# A nanobody against the Cro regulator of Rhizobacter

The nanobody covers a largely helical face of the DNA-binding transcriptional regulator Cro from Rhizobacter sp. OV335, along with part of its C-terminal tail. Leucines and alanines lie among charged side chains on this surface, which meets the binder's CDR2, CDR3 and framework.

Target sequence: MRAMNYADILDHFGTQVAAAQALKINQSNLSDWKGRGSIPPLRQLELEALTAGKLKAGSECDKFRVPGHQAA

Starting nanobody: EVQLVESGGGLVQAGGSLRLSCAASGFTLSSATTTWYRQAPGKEREWVAAILPDGQANYADSVKGRFTISRDNSKNTVYLQMNSLKPEDTAVYYCNVLRFLFGDYGVEYWGQGTQVTVSS

A model of the two together, with the target as the first chain:
Amino acid sequence: MRAMNYADILDHFGTQVAAAQALKINQSNLSDWKGRGSIPPLRQLELEALTAGKLKAGSECDKFRVPGHQAA
Amino acid sequence: EVQLVESGGGLVQAGGSLRLSCAASGFTLSSATTTWYRQAPGKEREWVAAILPDGQANYADSVKGRFTISRDNSKNTVYLQMNSLKPEDTAVYYCNVLRFLFGDYGVEYWGQGTQVTVSS
Repeated sequence: MRAMNYADILDHFGTQVAAAQALKINQSNLSDWKGRGSIPPLRQLELEALTAGKLKAGSECDKFRVPGHQAA
Repeated sequence: EVQLVESGGGLVQAGGSLRLSCAASGFTLSSATTTWYRQAPGKEREWVAAILPDGQANYADSVKGRFTISRDNSKNTVYLQMNSLKPEDTAVYYCNVLRFLFGDYGVEYWGQGTQVTVSS
């Protein structure tokens, strides 16, 4: 499964309330994601970190890269 | 101006140790989620470990018990201590930082990567 969806989030956390509490956001945000049919890319990355990689962020998240520098 | 600088990679024999650093400038890592990813040639990028703003650290099963992620707020740097290295740990390691500004809006930063090579 390449990108998580709303159902994957509920399966991991048990309830919408639990997911919202873990992310420290309002439940209405998750309801918006459900209605839209997609999880915002930055939230996918946060959920991947929060769930120790059990939920996987999609490849679309790679589009927001900022160049780094090598050590001086 | 925001920059992330990875360092600490190199060549090491199996069973050895390395400590990777991800140093940030232009913002504070203590308010952000920092994640290490790695990518070996011909493979997809792999999630390795993350440290959240509250200090919670999470690890992929393949590295749990061998790798430790930590943050030094006074140096604005996140470390990945890698012990008991195996040839399968060979990859370019990337630091990723998430910083939310409001709602679902924020910014994501990636470093250029640091090579880790573990010889048998």

Every structure and binding outcome here comes from computation, not measurement. Numbering runs sequentially along each chain. Each candidate alters the reference, the best nanobody so far.

## CDR3 beside the target's leucines

With serine in place of Glu108, the nanobody is predicted to bind more tightly. The glutamate rests against target Leu42, whereas serine only grazes target Leu42 and Leu45. A long polar side chain may fit awkwardly beside these leucines. This candidate becomes the reference.

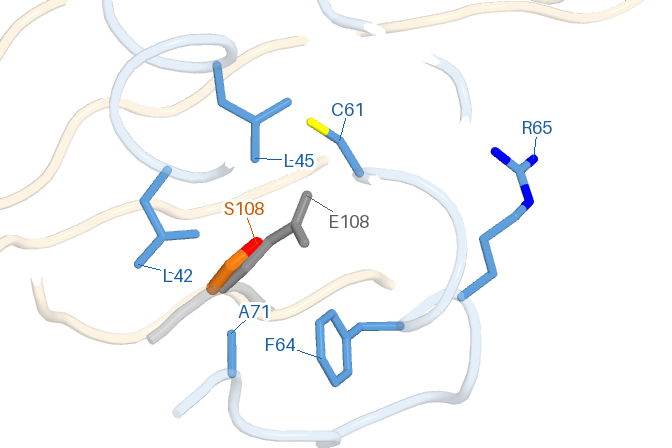
Serine (orange) in place of Glu108 (gray), with target residues (blue) including Leu42, Leu45 and Phe64. Each close-up shows one of several predicted models, with close polar atoms joined by dashes; the text goes by what most predictions agree on, which may be fewer bonds.

## CDR2 at the helix end

Alanine in place of Leu52 weakens predicted binding. Leucine lightly touches target Ala49 and Leu50, and alanine reaches only the latter. In the binder's framework, Tyr37 loses its hydrogen bond to target Glu48 and Trp47 loses some packing, so the leucine's bulk may help seat the wider interface.

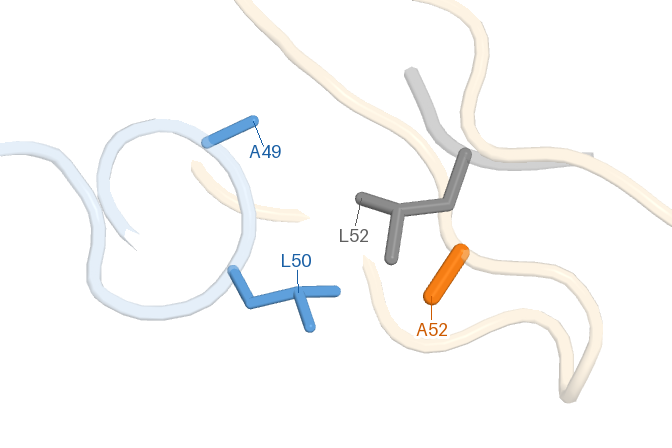
Alanine in place of Leu52, beside target Ala49 and Leu50.

Isoleucine in place of Asn58 brings a large predicted loss. Asparagine hydrogen-bonds to the backbone of target Ala49 and Leu50, where a helix ends. Isoleucine lies against target Leu50 and Ala52 but cannot supply those bonds, which probably explains the loss.

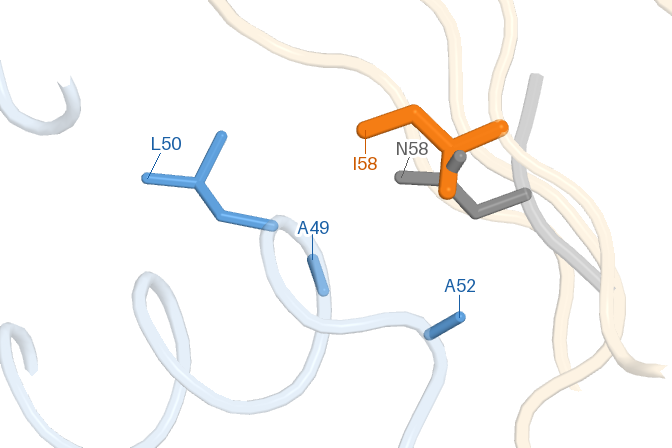
Isoleucine in place of Asn58, with target Ala49, Leu50 and Ala52.

## The three loops along the helix

With alanine in place of both Thr33 in CDR1 and Gly106 in CDR3, predicted binding is much weaker. Position 33 gives up a faint contact with target Ala49, while the new Ala106 meets target Leu42 and forms a backbone hydrogen bond with target Ala72. These contacts neither explain the loss nor single out one substitution.

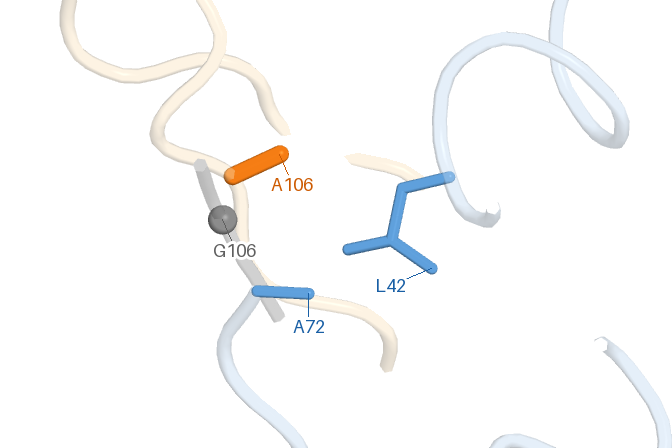
Alanine in place of Gly106, with target Leu42 and Ala72.

A candidate with alanine in place of Asp54 and glutamate in place of Leu98 is predicted to bind far more weakly, and no reliable pose emerges. In the reference, CDR2's Asp54 only brushes target Lys24, but CDR3's Leu98 nestles against target Leu42, Leu45 and Glu46. A carboxylate among leucines and beside another acid is the likelier cause, though it is not tested alone.

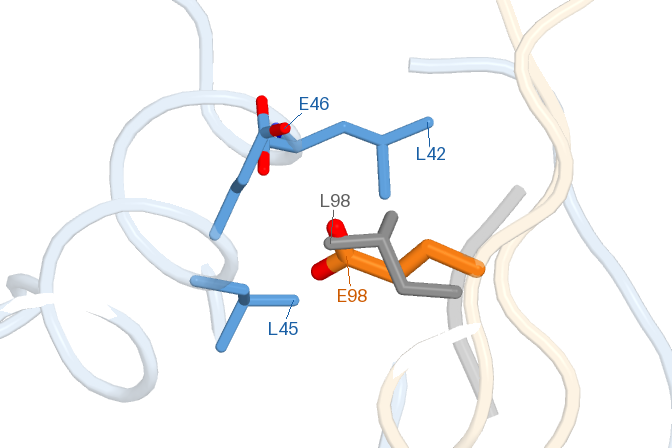
Glutamate in place of Leu98, with target Leu42, Leu45 and Glu46.

Predicted binding is weaker with glutamate in place of Asn58. The hydrogen bonds to the target backbone give way to glancing contacts with target Ala49, Leu50 and Ala52. Like isoleucine, glutamate lacks a side-chain donor, which suggests that this helix end needs one.

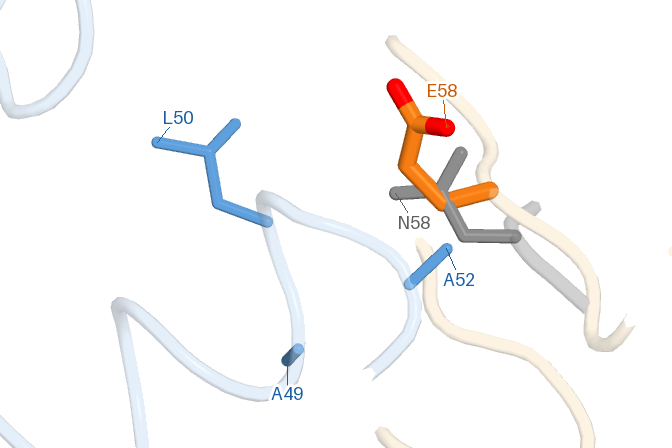
Glutamate in place of Asn58, near target Ala49, Leu50 and Ala52.

Histidine in place of Asp54 leaves predicted binding about the same. The marginal contact with target Lys24 disappears and histidine finds no stable partner, so that contact appears dispensable. The reference keeps aspartate.

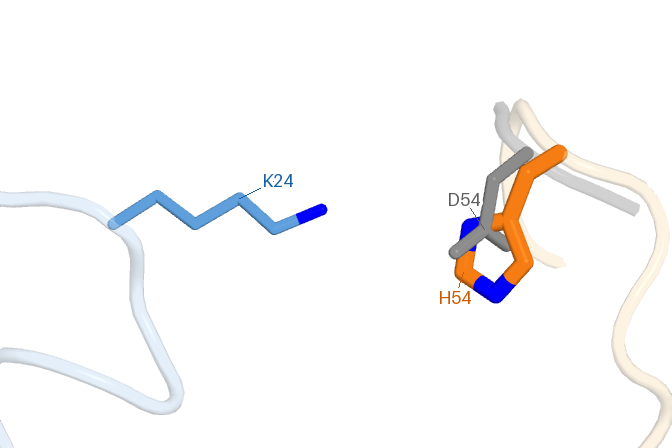
Histidine in place of Asp54, with target Lys24.

Aspartate in place of Ser108 makes no appreciable difference to predicted binding, and serine stays. Aspartate sits more closely against target Leu42 and Leu45. Since an acid is tolerated here, the original glutamate's drawback may be length more than charge.

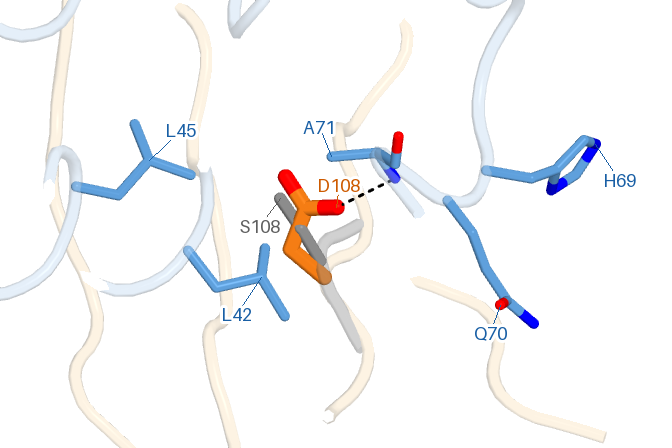
Aspartate in place of Ser108, with target Leu42, Leu45 and Gln70.

Valine in place of Ala50, in CDR2, gives a predicted loss. Both side chains meet target Ala49, but the pose shifts. Binder Thr33 gains a hydrogen bond to target Glu46, while binder Tyr37 loses its bond to target Glu48 and binder Trp47 leaves target Glu48 and Gly53. The branched side chain seems to wedge the framework away.

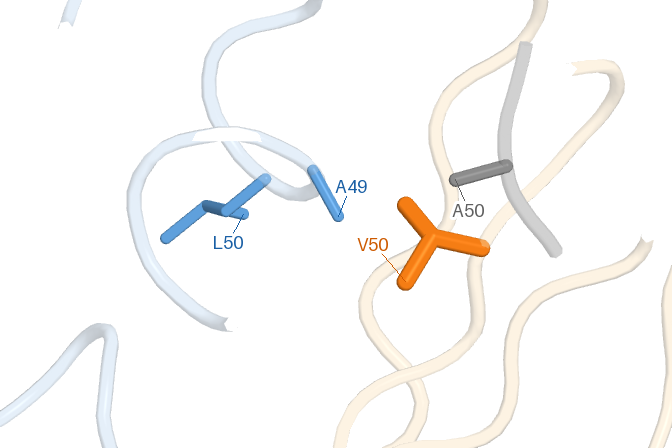
Valine in place of Ala50, beside target Ala49 and Leu50.

## CDR3 and the target's tail

On its own, alanine in place of Gly106 leaves predicted binding essentially unchanged and is not kept. Contact with target Leu42 becomes closer, and binder Asp104 trades target Trp33 and Pro40 for a hydrogen bond to target Asn29. The earlier double-alanine loss therefore points to removal of binder Thr33, alone or in combination.

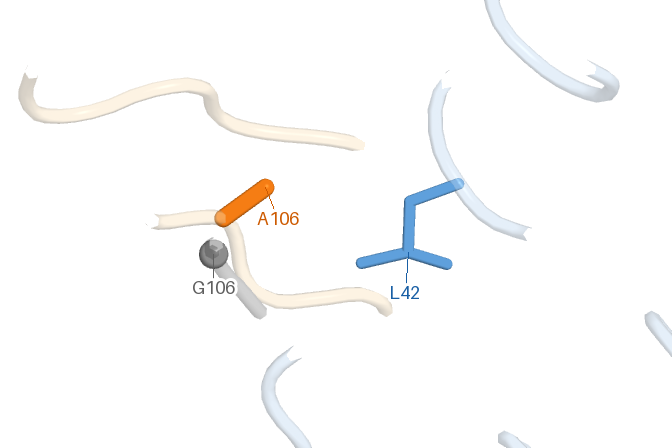
Alanine in place of Gly106, next to target Leu42.

Tyrosine in place of Val107 yields a predicted gain. Valine hardly reaches target Leu42, whereas tyrosine lies against Ala71 in the target's tail. The ring's longer reach may be what helps, even though binder Leu98 loses its packing with target Leu42. The reference now carries Tyr107 and Ser108.

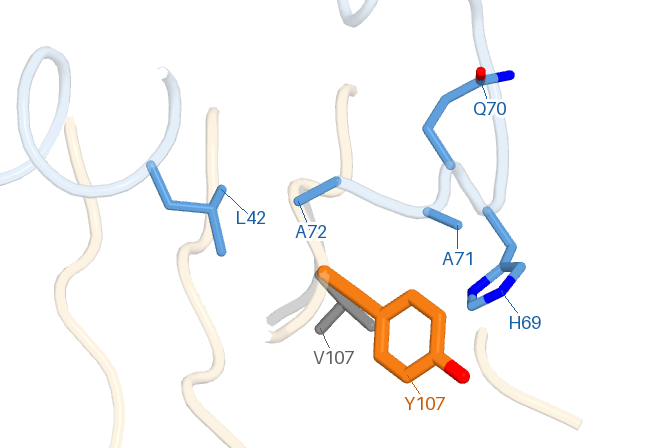
Tyrosine in place of Val107, with target Leu42 and tail residues His69 to Ala72.

## CDR2 over target Ala49 and Leu50

With arginine in place of Leu52, the nanobody is predicted to bind much more weakly. Arginine keeps leucine's contact with target Leu50, adding a salt bridge to target Glu46 and a hydrogen bond to the backbone of target Ala22. However, binder Asn58 loses its bond to target Leu50. The new polar contacts may not repay that disruption and the cost of stripping water from a charge.

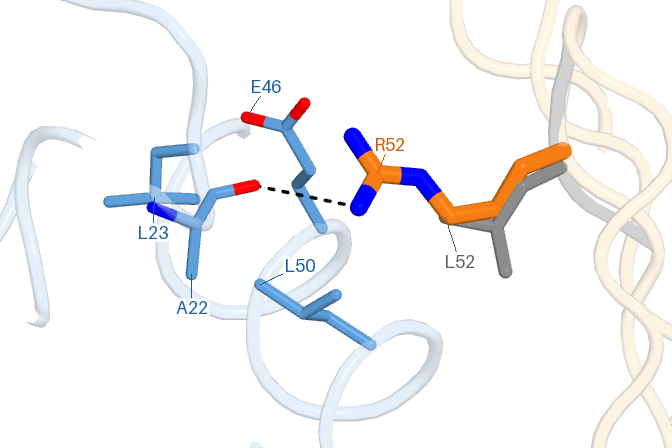
Arginine in place of Leu52, with target Ala22, Leu23, Glu46 and Leu50.

Isoleucine in place of Ala50 causes a large predicted loss. It touches target Leu50 as well as Ala49, but the framework loses the same contacts with target Glu48 and Gly53 as it does with valine. Both candidates suggest that there is room here only for a small side chain.

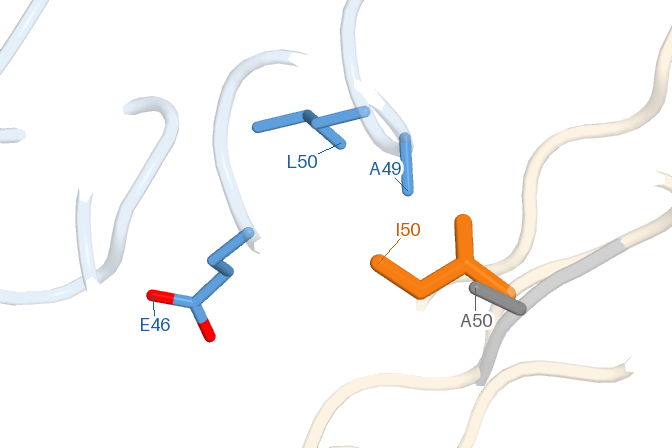
Isoleucine in place of Ala50, with the old binder overlaid on the new pose and target Glu46, Ala49 and Leu50 drawn.

## CDR1 and its neighbouring loops

Glycine in place of Ser31, together with glutamate in place of Arg99, has little effect on predicted binding. Neither position contacts the target consistently before or after, which may be why even a charge reversal in CDR3 is tolerated. Neither substitution is retained.

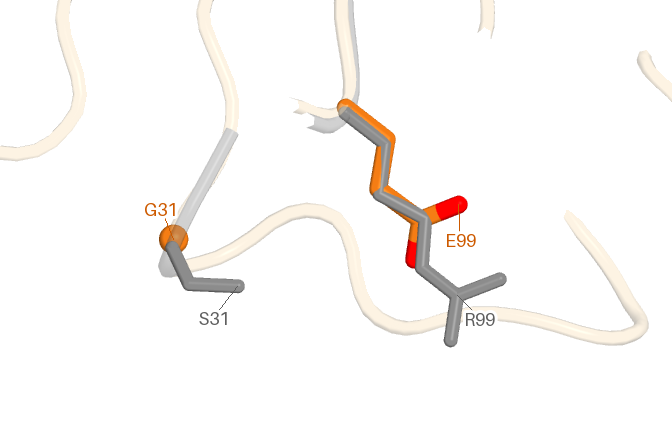
Glycine in place of Ser31 and glutamate in place of Arg99, with no target residue near enough to draw.

Predicted binding holds level with glutamine in place of Ala32 and phenylalanine in place of Leu52. Position 32 stays off the interface, while the ring covers target Ala49 in addition to Leu50. Another large hydrophobic residue thus seems acceptable at 52, but the reference is unchanged.

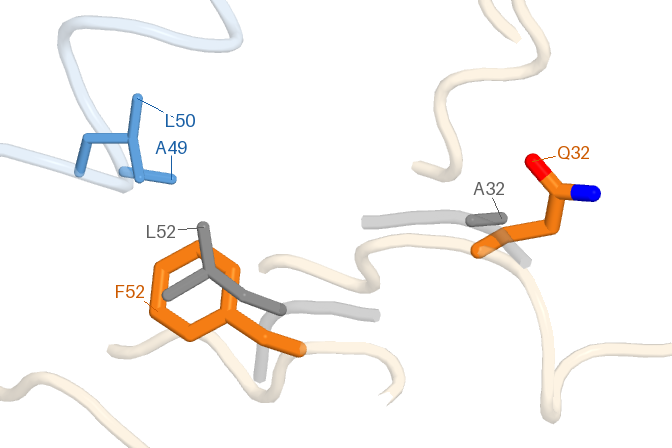
Phenylalanine in place of Leu52 and glutamine in place of Ala32, with target Ala49 and Leu50.

With arginine in place of Ala32 and alanine in place of Ser108, predicted binding is stronger. Position 32 still has no stable partner. Position 108 exchanges a backbone hydrogen bond with target Gln70 for light contact with target Leu42, Leu45 and Phe64. Elsewhere, binder Glu44 and Asp104 gain hydrogen bonds to target Met1 and Asn29, respectively. A methyl group plausibly suits the hydrophobic patch, but neither substitution is tested separately. Both enter the reference.

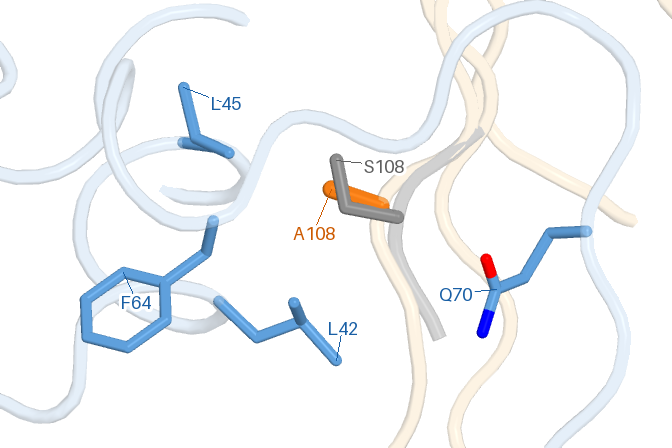
Alanine in place of Ser108, with target Leu42, Leu45, Phe64 and Gln70.

Asparagine in place of Thr35, paired with valine in place of Tyr107, produces no clear predicted change and is not adopted. Asparagine keeps threonine's faint contact with target Ala49 and also skims target Leu45. Valine settles against target His69 and Gln70, where tyrosine in this reference only grazes the tail and target Leu42. Tyrosine may matter less in this background, or the substitutions may offset each other.

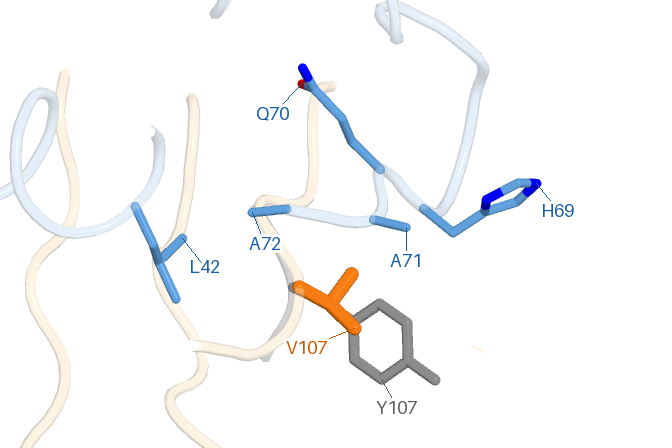
Valine in place of Tyr107, with target Leu42 and tail residues His69 to Ala72.

## The whole interface

The best design carries arginine in place of Ala32, tyrosine in place of Val107 and alanine in place of Glu108. It is predicted to bind far more tightly than the starting nanobody, and its interface is modelled with confidence.

Final nanobody: EVQLVESGGGLVQAGGSLRLSCAASGFTLSSRTTTWYRQAPGKEREWVAAILPDGQANYADSVKGRFTISRDNSKNTVYLQMNSLKPEDTAVYYCNVLRFLFGDYGYAYWGQGTQVTVSS

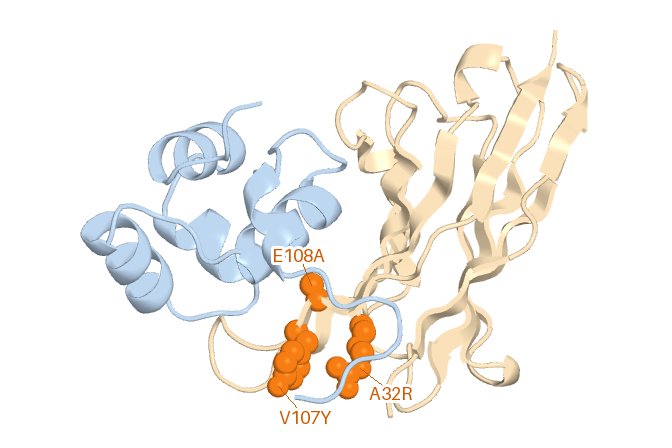
The final complex, with the target pale blue, the binder pale orange and side chains that differ from the start as orange spheres.

The predictions favor a binder that lies close along the target helix bearing Leu42 to Leu50. In the framework, Tyr37 and Trp47 hold target Glu48, Trp110 covers target Leu45 and Arg65, and Arg45 and Asp61 form salt bridges with target Asp62 and Lys54. In CDR3, hydrophobic Leu98 and Phe100 rest on the helix, while Asp104 pairs with target Arg43.

In CDR2, the favored pattern is a small side chain at 50, a large hydrophobic one at 52 and asparagine's hydrogen-bond donor at 58. Binder position 108 prefers a short side chain, tyrosine at 107 helps in at least one background, and Thr33 seems worth keeping. Binder positions 31, 32, 54 and 99 appear more forgiving. The predictions argue against branched residues at 50, alanine or arginine at 52, loss of the amide at 58 and, probably, an acid at 98.